# Editing a minibinder against carbonic anhydrase

The target is carbonic anhydrase: MSLIEHAIAASRKSAAHHDPSLANKPAPKVAILTCMDPRVNQLLEWLDIKPADADVIRNVGTAATDDVVRSLMFSIHVLGVRELMIVGHTGCGMEIFSEEDFEKHLHKQTGTWAISPDKFHCYTDVNLQTQKQVLKLKSHPWIPSNVVIRGFVFDLATGELREVTPKDGK

The starting binder is: SEARRRVYEELLKEGLSEDAARRQARILMGEEPYSSIILEFSAEELADFLREVSPYSEEFVRRVVEIVMEAR

In silico complex, binder last:
């Protein structure tokens, strides 16, 4: 009945036909930071990137948080990835709130406050947000200059992937 | 530029490698791809950006923001 119970049952069927070579050493060619929004779950398919070729990191709002940086350091320095894609999308839920409004929303929903987390990475312009994440990553001392970092916005309505560039900056 | 050189020197004092300091200085001066948005940051926005990049000291943030804003 629950989706979790359904997934458990489905897993048993999948295991019977599983290819054990999946346990071989990972060899990603690109690392992708994108949003957790389920409407972009098919991003790799749309970009013709094989699942085994990408380290995919997702959070709400495509924010290069400390934990994202931690994960990318593994992709770069352990797995040898030299290309990063930062992919925002139109209609992201983090465009709805300011930082203050989101915290107020949480209080309204729960009846309480919390000390942590105190940053939600809200934004109003996905083009600017994506550029800021690219710059933040390029600014990190552990990211070598030979790592290519490029930012994009995926349009949920059209399926177009558009690169954010210095000349397209506001 | 003179400001870029001054920012570079501050980054070296903060402990960055020469390559990292050179790249960061170019970013903060708007001289790298994607960095044109830096030129539109207010002093407060630039300080916030620096704080998000690394746990730089507040004294460092203040000095670098001052150098960058003076160069505009």

All structures and effects on binding here are a prediction model's informed guesses, not measurements.

## A20S, S36L and V53T

Would A20S, S36L and V53T impair recognition of the target? Yes, severely, by prediction. Binder A20 rests on target P141 and V53 on target S139, while S36 has no lasting contact. The mutant cannot be placed reliably. Adding hydroxyls at two packing sites may be costly, but no edit is tested alone.

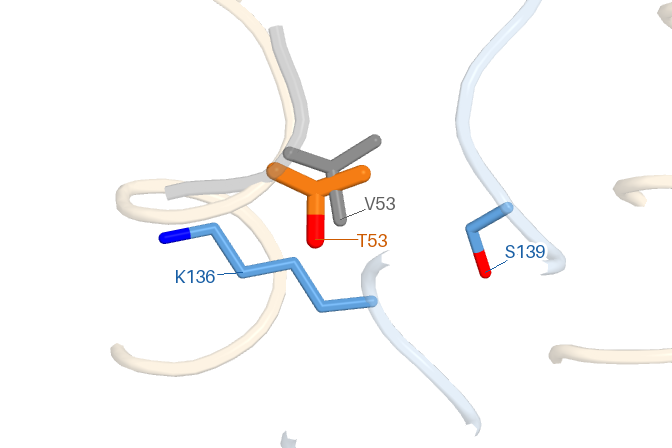
V53T beside target K136 and S139, with the old side chain gray, the new one orange and target residues blue. The close-ups each come from a single predicted structure, whose polar contacts are dashed; the text goes by what most predictions agree on, which may be fewer bonds.

## R23P and E52D

Do R23P and E52D make a better binder? No, a far worse one is predicted. Binder R23 hydrogen-bonds to the backbone of target K138, H140, I143 and P144, whereas E52 only grazes target K136. No dependable pose remains. Proline is the likelier cause, since it cannot donate those bonds and tends to break helices.

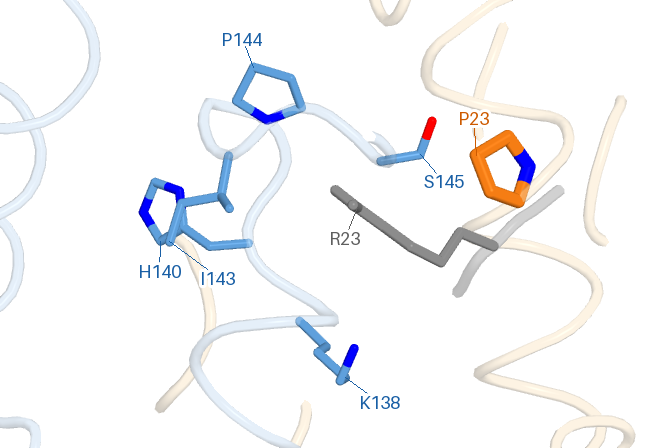
R23P with target K138, H140, I143 and P144.

## I38S and E40Q

How do I38S and E40Q change affinity? They probably lower it. Binder I38, in helix 3, packs against target L135, and E40 has no steady partner. The mutant's placement is uncertain, perhaps because a small, polar serine covers that leucine poorly.

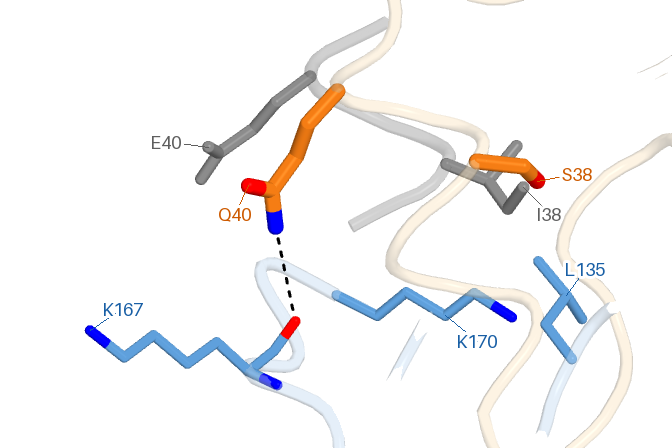
I38S and E40Q with target L135, K167 and K170.

## R23K, E32D and I37L

Do R23K, E32D and I37L help or hurt? They are predicted to help, and this mutant becomes the parent sequence. Binder K23 keeps the backbone bonds to target K138, H140 and I143, loses the one to P144 and lies against S145. In a binder loop, D32 forms a salt bridge to target K138 that the longer glutamate lacks. Binder L37 trades target L128 for P166. The new charge pair is a plausible benefit, though the credit cannot be divided.

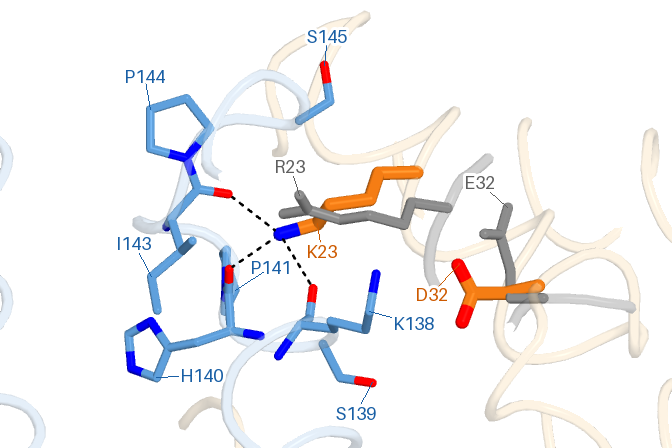
R23K and E32D with target K138, H140, I143 and S145.

## Q24S, P33Y and S54T

Is it true that Q24S, P33Y and S54T would impair recognition? Yes, modelled recognition declines. Binder S24 keeps a backbone bond to target S139 but stops packing there. Binder Y33 leans on target P166, and T54 stays on target P141. Binder Y34 gains some contacts but loses target Q131, P166 and its bond to V164, suggesting that the new ring disturbs its neighbour.

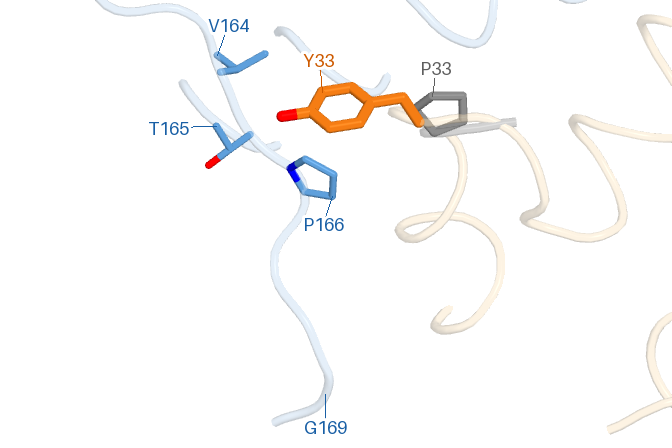
P33Y with target V164, T165 and P166.

## D19R, I27L and Y34D

Is the binder better with D19R, I27L and Y34D? No, it is computed to be much worse. In the parent sequence, D19 hydrogen-bonds to target S145 and I27 touches target K138. Binder Y34 nestles among target Q131, V134, L135, K138, T165 and P166. The mutant finds no convincing pose, possibly because a short, charged aspartate cannot replace that ring.

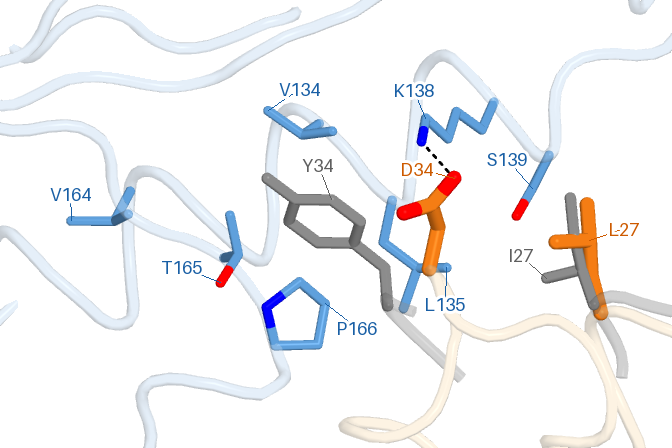
Y34D and I27L with target V134, L135, K138 and P166.

## K23R, S35A and L37P

What do K23R, S35A and L37P do to affinity? They probably lower it sharply. Binder R23 still bonds to the target backbone, and A35 merely brushes target L135. Binder P37 gains target L128 but gives up K132 and P166, and binder Y34 also leaves P166. Since arginine is workable in the starting design, proline distorting helix 3 seems the stronger explanation.

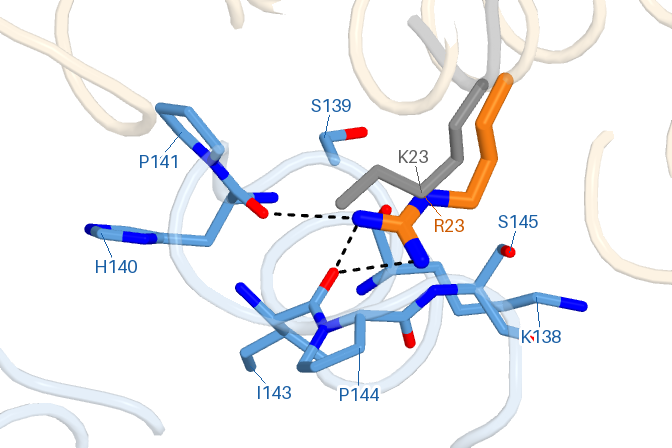
K23R with target K138, I143, P144 and S145.

## K23D and F49L

Do K23D and F49L help or hurt? They hurt badly in the prediction, leaving no trustworthy pose. Binder K23 donates hydrogen bonds to target backbone carbonyls, which a short, negative aspartate cannot do. Binder F49 covers target L135, K136 and S139, and leucine offers less surface. Either loss could matter.

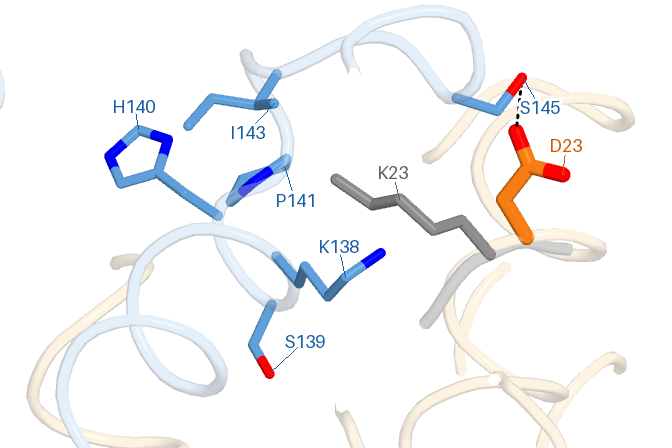
K23D with target K138, H140 and I143.

## Q24L and Y56F

Would Q24L and Y56F impair recognition? No, it is expected to improve, and both edits join the parent sequence. Binder L24 gives up glutamine's backbone bond to target S139 but still packs there, and K23 gains packing against target K138. Binder F56 loses tyrosine's faint touch on target P141, and I38, F49 and V53 each shed some packing. Leucine may stabilize helix 2, but the contacts do not clearly explain the gain.

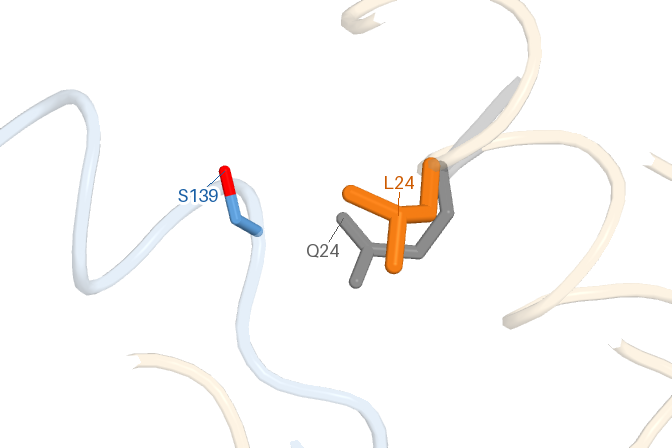
Q24L with target S139.

## K23R, L24E and I38M

Do K23R, L24E and I38M improve the binder? No, it is predicted to be far worse, with no settled pose. The edits change the binder's backbone-binding group at 23, put a charge where L24 meets target S139, and replace I38, now only skimming target L135. Arginine and glutamate both suit helices, so the trouble may be interface fit, but its source is unresolved.

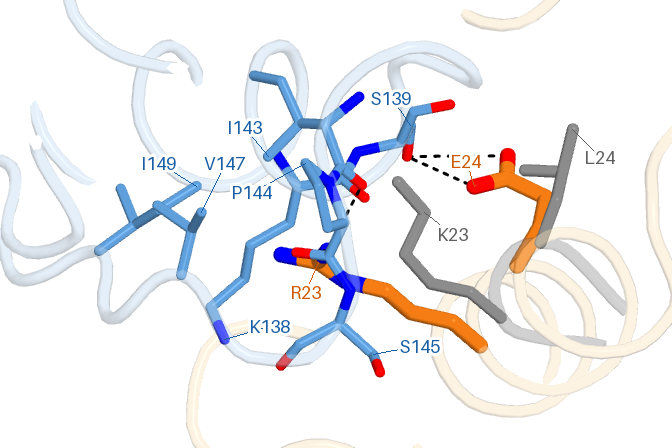
K23R and L24E with target K138, S139, I143 and S145.

## L24Q, D32N and L37F

How does affinity respond to L24Q, D32N and L37F? It probably falls steeply, and the mutant cannot be positioned with confidence. Binder Q24 restores an earlier residue, while neutral N32 cannot form the salt bridge to target K138. Binder F37 may be too bulky for leucine's place against target Q131, L135 and P166. These effects cannot be separated.

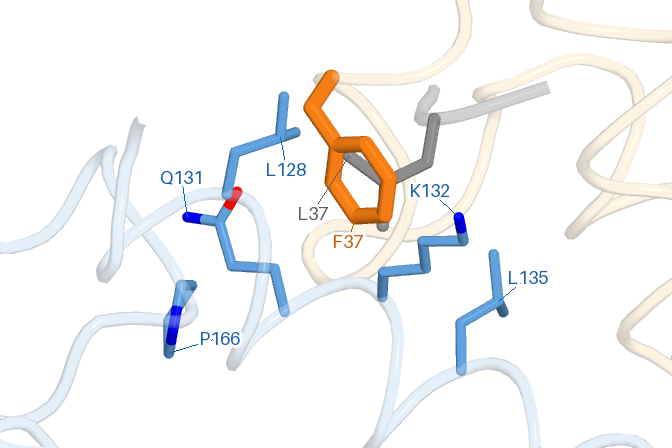
L37F with target Q131, L135 and P166.

## F41M

Does F41M help or hurt? It helps, by prediction, and enters the parent sequence. Binder F41, in a loop, has no persistent target contact at this stage, whereas M41 lightly touches target L135. Binder I38 regains its packing on target L135, and F49 on target S139. The flexible methionine may let these residues settle closer.

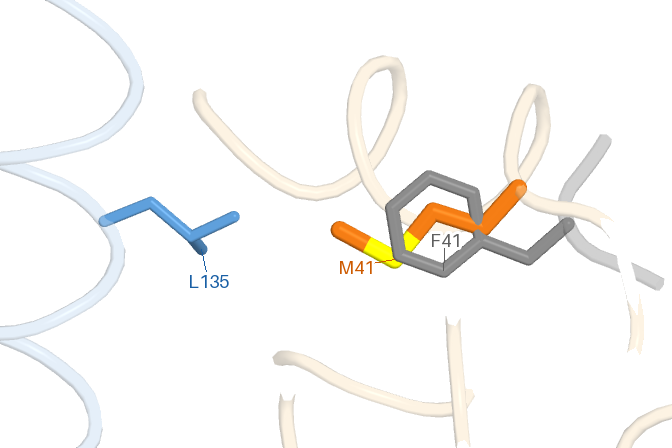
F41M with target L135.

## D32P

Would D32P weaken recognition? Yes, greatly, in the model. Binder P32 loses the salt bridge to target K138, and Y34 loses its hydrogen bond to the backbone of target V164. This lone edit suggests that aspartate supplies both a useful charge and a loop shape that positions the tyrosine.

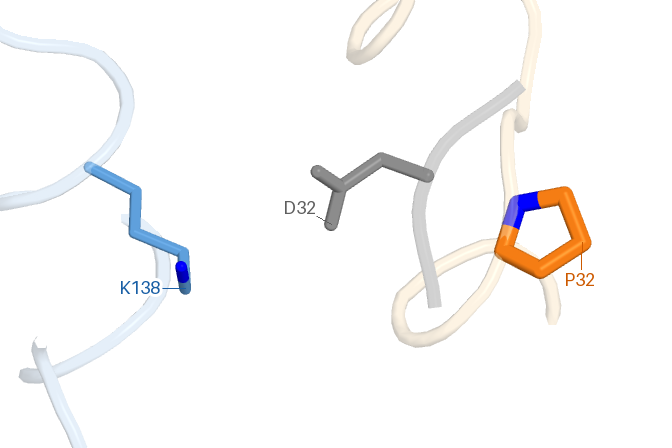
D32P with target K138.

## Y34Q

Does Y34Q make a better binder? No, a much poorer one is expected. Binder Q34 hydrogen-bonds to target K138 and the I149 backbone, but loses tyrosine's packing on Q131, V134, L135 and P166 and its bond to V164. Binder L37 also shifts from target L135 and P166 to L128 and K132. New polar bonds apparently cannot replace a broad ring on this largely nonpolar patch.

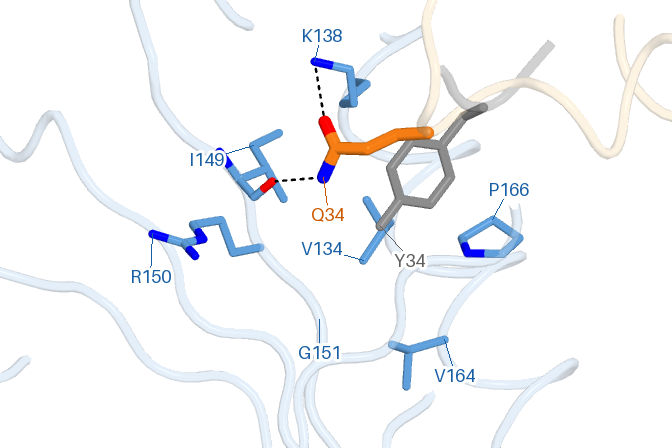
Y34Q with target V134, K138, I149 and V164.

## L16F and K23G

How do L16F and K23G alter affinity? They probably reduce it greatly. Binder F16 still rests on target P141, but G23 has no side chain to reach the backbone of target K138, H140 and I143. Binder I27 also loses target S139. Glycine, which can loosen a helix as well, is the more likely cause.

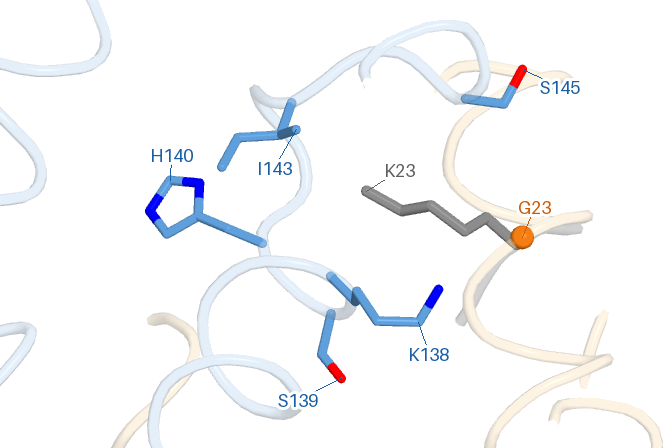
K23G with target K138, H140 and I143.

## L16P, K23S and Y34N

Are L16P, K23S and Y34N a help or a hindrance? A major hindrance is predicted, and no credible pose emerges. Binder S23 is probably too short for lysine's backbone bonds, and N34 lacks the aromatic surface. Binder P16 may also reshape the loop that meets target P141.

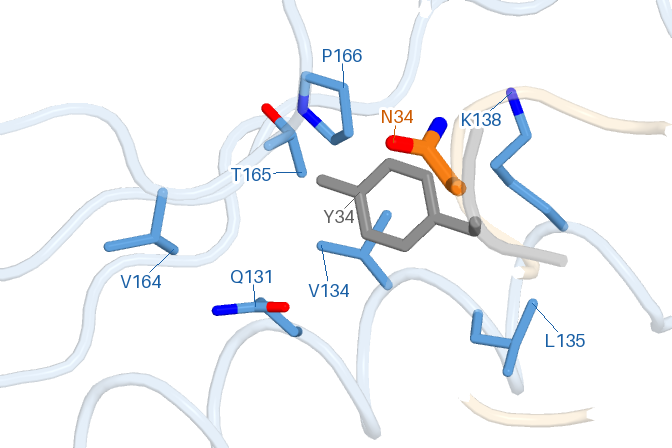
Y34N with target V134, L135, V164 and P166.

## I27Y and S54I

Would recognition suffer with I27Y and S54I? Yes, the computed decline is large. Binder Y27 still meets target K138 and S139, and I54 still meets target P141. Only binder K23's packing on target K138 disappears. The larger side chains might crowd the interface, but the contacts explain little of the drop.

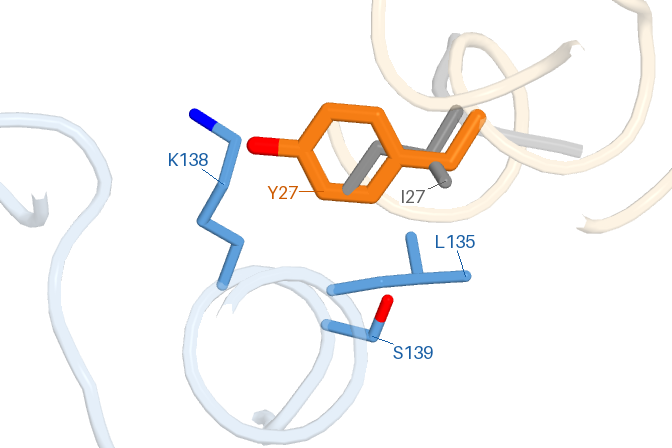
I27Y with target L135, K138 and S139.

## L37E and R62D

Do L37E and R62D yield a better binder? No, a far weaker one is predicted. Binder E37 abandons target Q131, L135 and P166 and just grazes K132, while binder Y34 loses target Q131 and L135. A charge seems ill suited to this patch. Binder position 62 has no steady target contact either way, though aspartate could destabilize helix 5.

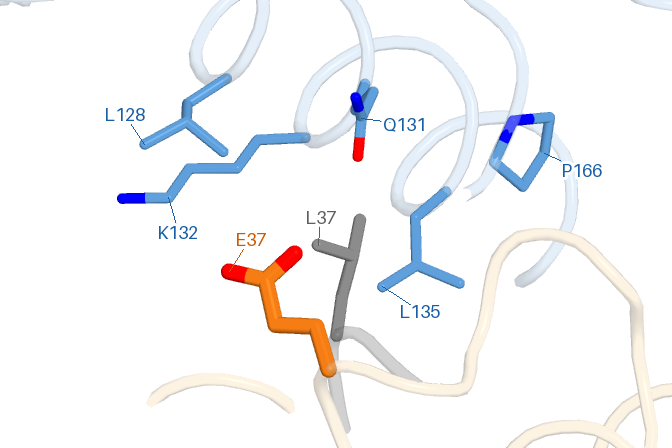
L37E with target Q131, K132, L135 and P166.

## The resulting design

The best design carries R23K, Q24L, E32D, I37L, F41M and Y56F, and is predicted to be far better than the start: SEARRRVYEELLKEGLSEDAARKLARILMGEDPYSSLILEMSAEELADFLREVSPFSEEFVRRVVEIVMEAR

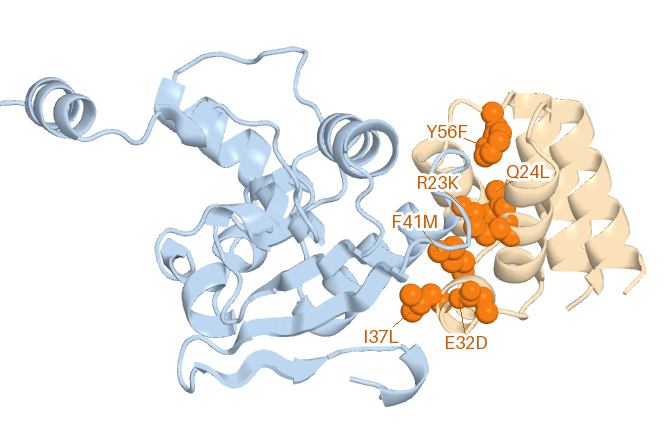
The final complex, with the target pale blue, the binder pale orange and side chains that differ from the start as orange spheres.

## What does this target want from a binder?

The predictions favor tyrosine at binder position 34, covering target V134, L135 and P166 while bonding to the V164 backbone, and aspartate at 32, paired with target K138. Single edits support both, as well as methionine at binder position 41.

Combined edits suggest a long, positive hydrogen-bond donor at binder position 23, here lysine, for the backbone of target K138, H140 and I143. They also point to leucine at binder positions 24 and 37. The best design keeps nonpolar I38 and F49 on target L135, I27 and V53 on target S139, and L16 and A20 on target P141.

The predictions argue against proline at binder position 32 or in the contacting helices, short residues at 23, and small polar replacements at 34. Less certainly, they disfavor negative charge at 24 or 37 and added bulk at 27 and 54 together.